# A nanobody against the ribonuclease P protein

A surface that mixes charged and oily side chains poses a chemical problem: a binder must cover the nonpolar patches without stripping water from charges it cannot pair. Here that surface spans helix, strand and loop on the ribonuclease P protein component from Actinomycetota, possibly one domain of it. All structures and effects below are computed, and none has been checked by experiment.

Target: MVFSHGKRCRVGGITVLWAPGHPDEVRVGLVASRRVGKAVVRNRVKRRLRAALMEIDPASGRDYVIVAGRQVAEAPFLTVVGWLRATLGQR

Starting nanobody: EVQLVESGGGLVQTGDSLRLSCAASGSSSKFPVQAWFRQAPGKQRELVARVMDDGETGYADFAKVRFTISRDTAKQTVYLQMSSLRPEDTAVYYCAVLARVRIYWGQGTQVTVSS

Here is the predicted structure of the unmutated complex.
């Protein structure tokens, strides 16, 4: 489980946890905590993360869990992309 | 599991148009994001365009005017219409989808634009 055995990195409104996964795959779980808001806000956060995720090419062979904070709902889109690059692209 | 098959690539001349297709098959039918990427020799793979499940699109700067992403959800197919092609558009074009918790990639289709 990524939460139990993974590494962690936080940049801006995003915390990313990762652990070794299948060598030829990238798996990504998206989590919007209850502190983010009601369901409508959490769905907006997840939709924005899905869009931003396709702007990057994360390292293969890892399972990722992306935990989004409230900031993701309203931050400029390129800012969200930048947070993902800073957390997912690190070696 | 999701399988993606690109088609429509080939050798064309500067100024030509080309339509790429990406057919999805497998156990998942829900794709929150579908996208096209490209990779030229010696370069990093880069986003060309994406489309969300509500129809919202996004394009790389080089693609905004000349390329159009669209999809046919009934056929589980996403398209990339490319026009006014230039030699610098030469690349392998990859289809990608986000399905549940995984990103799936096709094997790519070569597009070569001669001067």
């Amino acid at each position: 489980m990524v939460f139990s055995h993974g590494k962690r990195c936080r940049v801006g409104g995003i915390t990313v946890l990762w652990a070794p996964g299948h060598p030829d795959e990238v798996r990504v779980g998206l989590v919007a905590s209850r502190r983010v808001g009601k369901a409508v806000v959490r769905n907006r956060v997840k939709r924005r993360l899905r869009a931003a995720l396709m702007e990057i090419d994360p390292a293969s062979g890892r399972d990722y869990v992306i935990v989004a904070g409230r900031q993701v709902a309203e931050a400029p889109f390129l800012t969200v992309v930048g947070w993902l690059r800073a957390t997912l692209g690190q070696r | 599991e999701v399988q993606l098959v690109e088609s429509g690539g080939g050798l064309v001349q500067t100024g030509d148009s080309l339509r790429l297709s990406c057919a999805a098959s497998g156990s998942s039918s829900k794709f929150p994001v579908q996208a096209w990427f490209r990779q030229a020799p010696g370069k990093q793979r880069e986003l060309v365009a994406r489309v969300m499940d509500d129809g919202e699109t996004g394009y790389a700067d080089f693609a905004k005017v000349r390329f159009t992403i669209s999809r046919d959800t009934a056929k589980q197919t996403v398209y990339l219409q490319m026009s006014s092609l230039r030699p610098e558009d030469t690349a392998v074009y990859y289809c990608a989808v986000l399905a549940r918790v995984r990103i799936y990639w096709g094997q790519g289709t070569q597009v070569t634009v001669s001067s």

Numbering is sequential along each chain, with no antibody scheme. Substitutions are always in the binder, and each candidate is compared with the current lead, initially the starting nanobody.

## The CDR1 and CDR3 loops

Candidate 1 makes P32V in CDR1. The starting design has no reliable docked position, so Pro32 has no assignable partner. The candidate underperforms in silico. It also fails to dock convincingly, leaving no contacts to explain why.

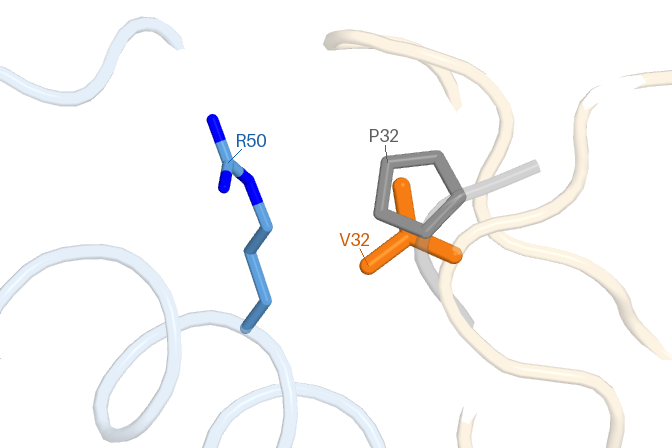
P32V beside target Arg50, with the old side chain gray, the new one orange and the target's residues blue. Only one of the repeated predictions is pictured each time, with dashes for its possible hydrogen bonds; some don't hold up in repeat predictions, and the text doesn't count them.

Candidate 2 pairs V33Q in CDR1 with R102D in CDR3, neither at a position with known contacts. The calculation disfavors it. Placement remains uncertain, and the two effects cannot be separated.

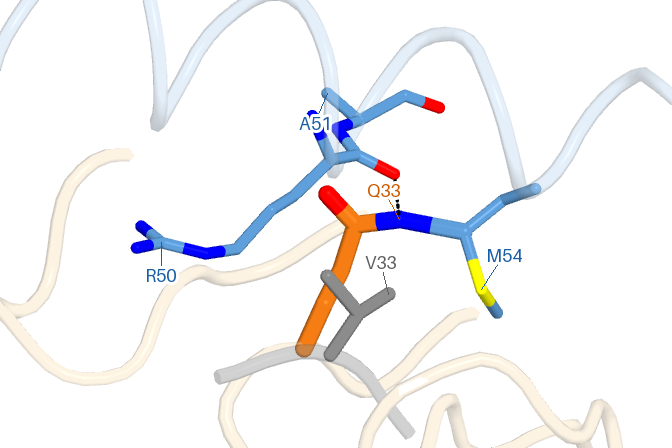
V33Q with target Arg50, Ala51 and Met54.

Candidate 3 reverses the charge of the still unplaced Arg102 through R102E alone. This is expected to reduce affinity. No dependable pose emerges, though the result suggests that an acid suits this position poorly.

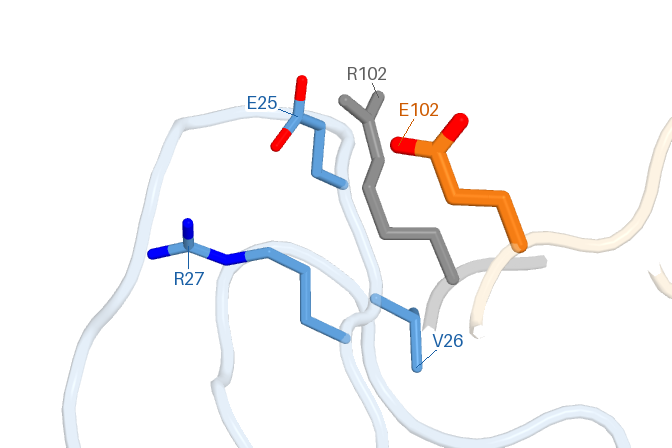
R102E with target Glu25, Val26 and Arg27.

Candidate 4 introduces V101N in CDR3, where valine has no established contact. It outperforms the start in silico and becomes the current lead. In a pose that is now credible, Asn101 rests against target Val28, and their backbones form a hydrogen bond. Since that bond uses main-chain atoms, asparagine may help by letting the loop adopt a suitable shape.

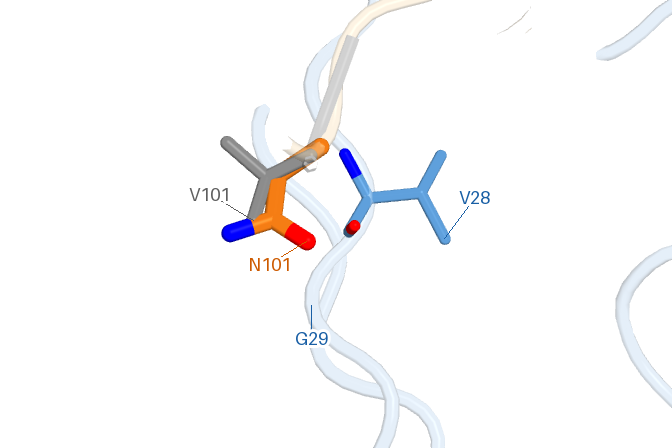
V101N with target Val28 and Gly29.

## Facing the target's helix and strand

Candidate 5 shortens a CDR2 acid with E56D; Glu56 only grazes target Arg47. Predicted affinity is essentially unchanged, and the lead stays. Asp56 has no lasting partner, and binder Ile103 loses touch with target Leu53. Neither contact seems to matter much.

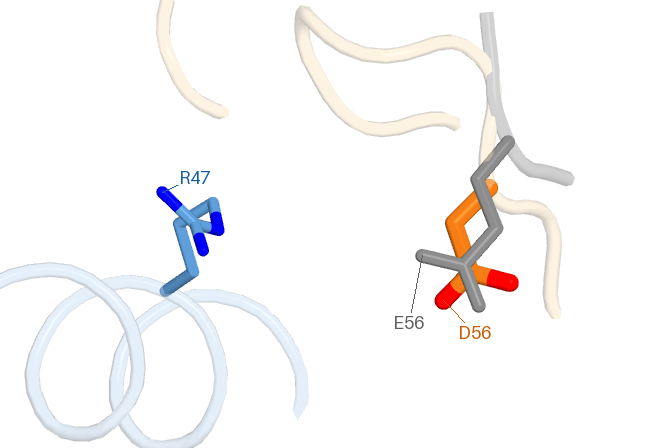
E56D with target Arg47.

Candidate 6 combines V33A and I103L. Val33 lies against target Arg50 and Met54, while Ile103 contacts target Val26, Leu53 and Pro58 and forms a backbone hydrogen bond with Val26. The calculation favors the pair, and both are carried forward.

Ala33 keeps only Met54, and Leu103 trades Leu53 for Met54 while retaining its other interactions. Binder Phe37 gains target Ile56, and binder Arg50 gains target Met54 and Phe77. The nonpolar surfaces probably fit more closely, but neither substitution can be credited alone.

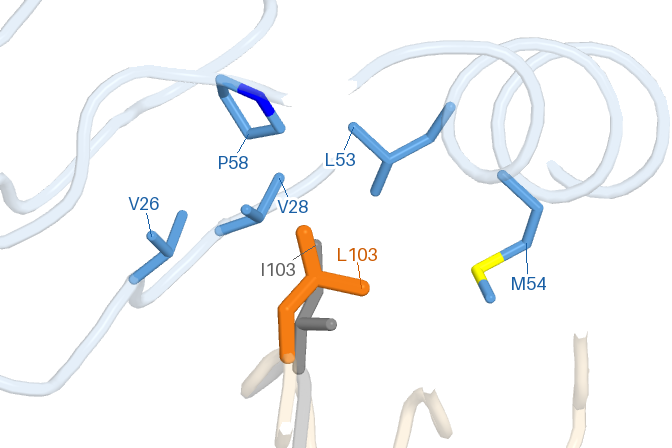
I103L with target Val26, Val28, Leu53, Met54 and Pro58.

Candidate 7 carries R50L, N101G and L103D. Binder Arg50, in CDR2, covers target Ala51, Met54 and Phe77 and forms a salt bridge with Glu55. Asn101 and Leu103 hold the target strand at Val28 and Val26. The candidate underperforms badly in silico, and no reliable pose survives. Removing a salt bridge and putting an acid among nonpolar residues are both plausible causes, as is the looser glycine backbone.

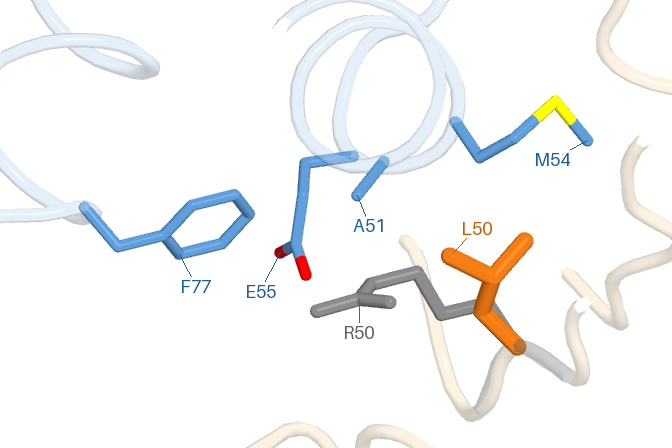
R50L, with the variant laid onto the earlier design's pose, near target Ala51, Met54, Glu55 and Phe77.

Candidate 8 makes D54P, E56T and R102F. Binder Asp54 pairs with target Arg47, and Glu56 has no persistent contact. Arg102 forms a salt bridge with target Glu25 while lying against the like-charged Arg27. These substitutions are expected to reduce affinity sharply. Docking becomes uncertain, perhaps because the charge pairs disappear or because proline distorts CDR2.

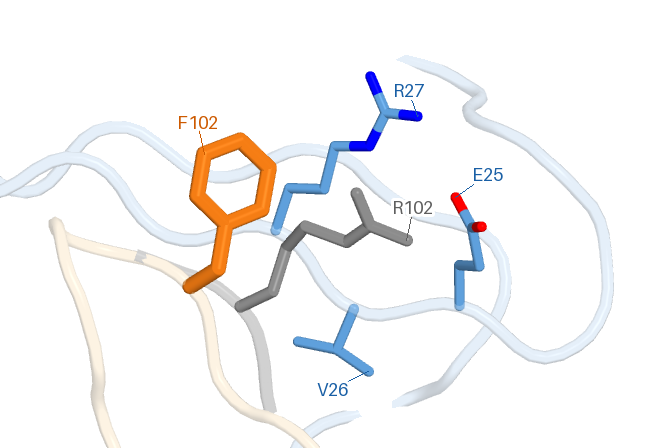
R102F with target Glu25, Val26 and Arg27.

Candidate 9 tries P32L, replacing a proline that rests on target Arg50. Leucine is favored by the calculation and joins the lead. It touches the same arginine, while binder Met52 gains target Met54. Its reach may suit the arginine's hydrocarbon stem better than proline or the shorter valine, although valine was tried in a design with no settled pose.

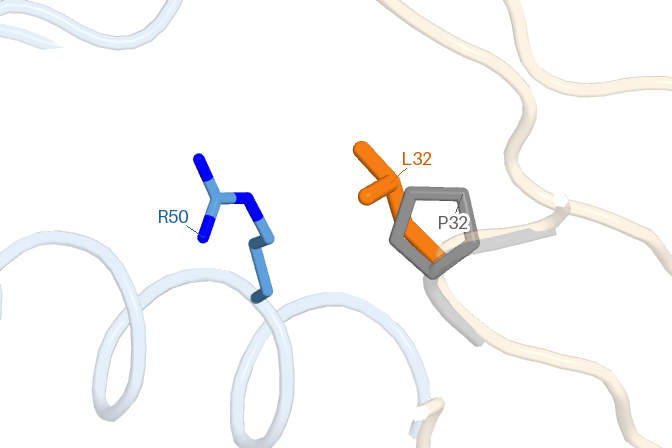
P32L with target Arg50.

Candidate 10 couples R50K with R102Y. Binder Arg50 spans target Ala51, Met54, Glu55 and Phe77, and Arg102 lies along Glu25 and Arg27; each pairs with its glutamate. The combination underperforms in silico.

Lys50 keeps the salt bridge and hydrogen-bonds to the Ala51 backbone, but loses arginine's packing. Tyr102 retains only Arg27. Binder Phe37 and Met52 also lose target Asp57 and Met54, respectively. Charge alone may be insufficient at position 50, though the missing Glu25 bridge could also explain the decline.

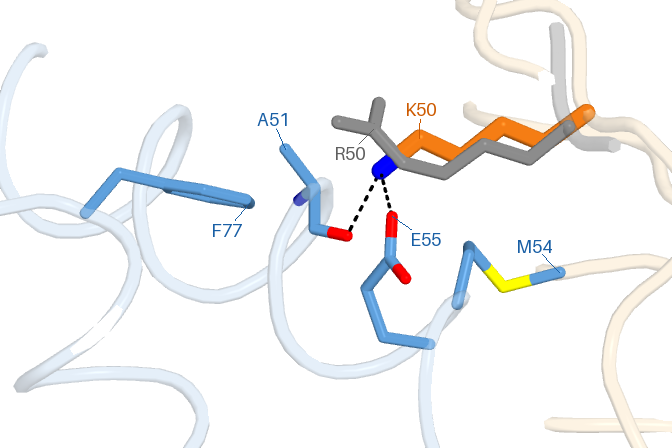
R50K with target Ala51, Met54, Glu55 and Phe77.

## The rim and center of the helical patch

Candidate 11 makes F31I and Q34M in CDR1. Phe31 has no stable target contact, and Gln34 just brushes target Met54. The pair is expected to enhance affinity and is kept. Ile31 remains unengaged and Met34 is still marginal, but binder Leu98 now reaches Met54. The benefit may therefore be indirect, through repacking of the loops.

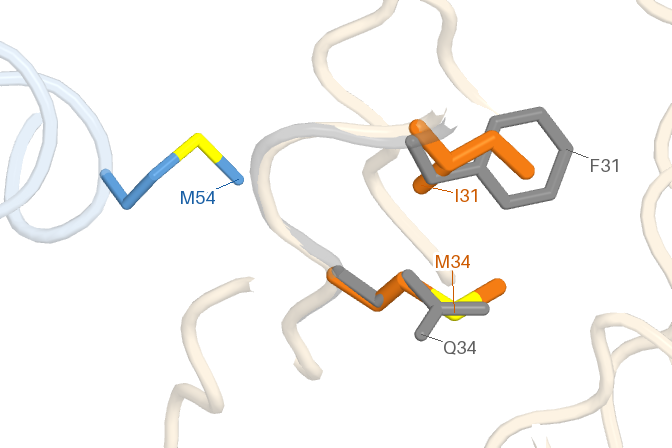
Q34M and F31I with target Met54.

Candidate 12 revisits E56D, with Glu56 now skimming target Ala51. The calculation is indifferent, so the lead is unchanged. Asp56 skims the same residue, and binder Arg50 gains a hydrogen bond to the Ala51 backbone. An added hydrogen bond need not improve a prediction.

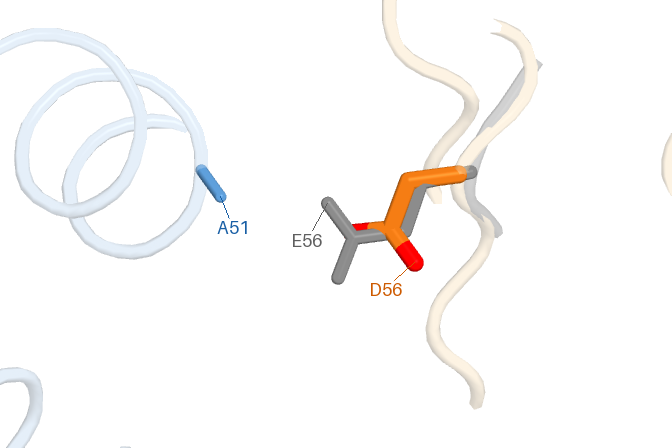
E56D with target Ala51.

Candidate 13 joins L32G to R50Y. Leu32 leans on target Arg50, while binder Arg50 holds its patch around Met54 and its bridge to Glu55. The calculation strongly disfavors this candidate, which has no trustworthy pose. Glycine offers no side chain for packing and tyrosine no positive charge, so either could be responsible.

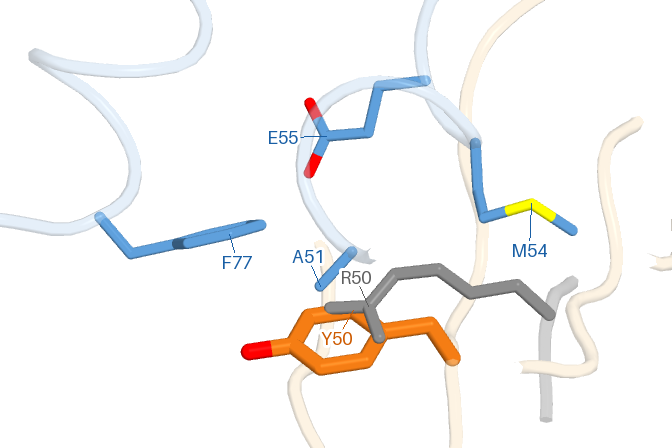
R50Y with target Ala51, Met54, Glu55 and Phe77.

Candidate 14 brings together D53N, E56D and R100G. Binder Asp53 and Arg100 lack steady partners, and Glu56 lightly meets target Ala51. It outperforms the current lead in silico and replaces it.

The substituted positions gain no contacts, although binder Arg50 again bonds to the Ala51 backbone. E56D alone produced that bond without benefit, so the gain probably involves the other substitutions. The contacts do not show how.

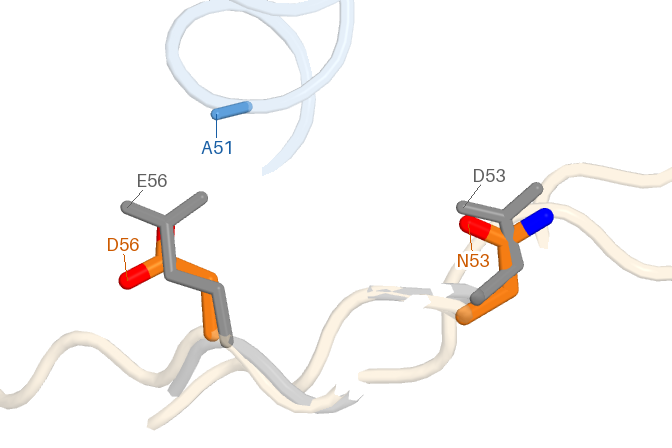
E56D and D53N with target Ala51.

Candidate 15 combines R50Y with N101T. Binder Arg50 now has that backbone bond alongside its packing and salt bridge, and Asn101 bonds to the backbone of target Val28. A large reduction in affinity is expected. The pose becomes unreliable, as in the other candidate with Tyr50, though threonine, branched like the original valine, may also hinder the loop.

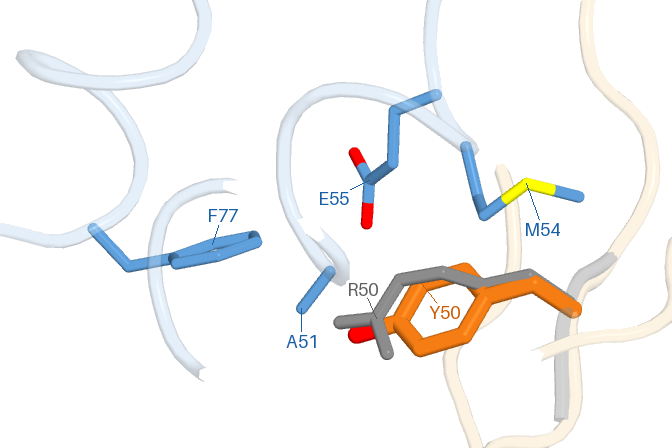
R50Y, with the variant laid onto the earlier design's pose, near target Ala51, Met54, Glu55 and Phe77.

Candidate 16 makes A33V and M34E. Ala33 sits against target Met54, which Met34 touches only faintly. In silico, this pair underperforms by a wide margin. Val33 still meets Met54, but Glu34 finds no steady partner, and binder Phe37 loses target Glu55, Ile56 and Asp57. Extra bulk or a charge beside the nonpolar patch may shift the binder.

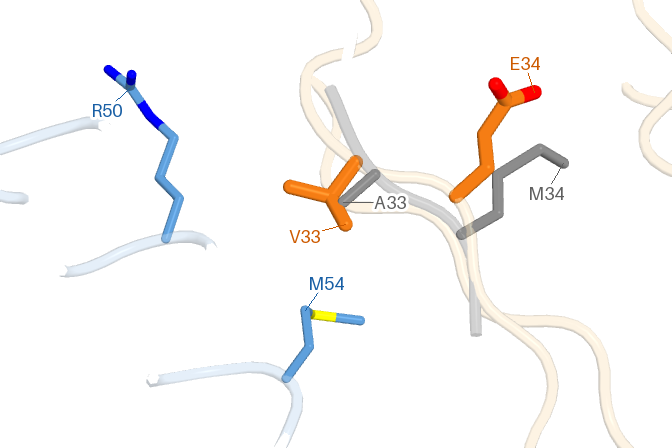
A33V and M34E with target Arg50 and Met54.

## The interface as a whole

Candidate 14 is the best overall, with a confidently modelled interface and far better predicted binding than the start. It carries F31I, P32L, V33A, Q34M, D53N, E56D, R100G, V101N and I103L.

Final nanobody: EVQLVESGGGLVQTGDSLRLSCAASGSSSKILAMAWFRQAPGKQRELVARVMNDGDTGYADFAKVRFTISRDTAKQTVYLQMSSLRPEDTAVYYCAVLAGNRLYWGQGTQVTVSS

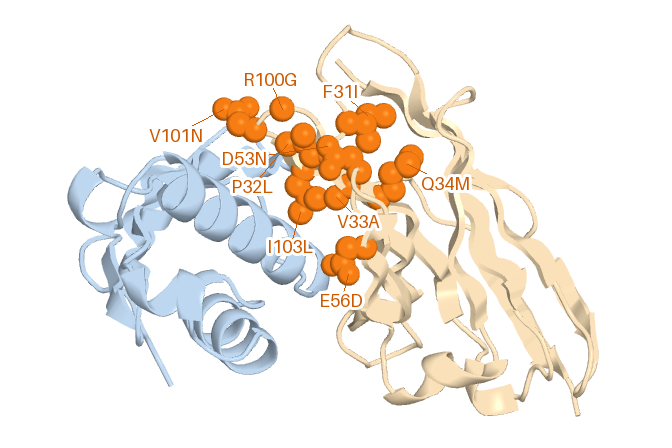
The final complex, with the target pale blue, the binder pale orange and side chains that differ from the start as orange spheres.

The predictions favor nonpolar cover around target Met54, supplied by binder Ala33, Phe37, Met52, Leu98 and Leu103, with Leu32 against target Arg50. Along the target strand, they favor Asn101 and Leu103, whose backbones bond to Val28 and Val26.

Target acids are best met by arginines: binder Arg50 at Glu55, where it also packs broadly, and Arg102 at Glu25. Framework Arg45 pairs with target Asp57, though it was never varied. Binder position 56 accepts either acid.

The predictions argue against an acid at binder position 102. With less certainty, because these substitutions came in combinations, they also discourage replacing binder Arg50, enlarging Ala33, removing the side chain at 32, or placing acids at 34 and 103.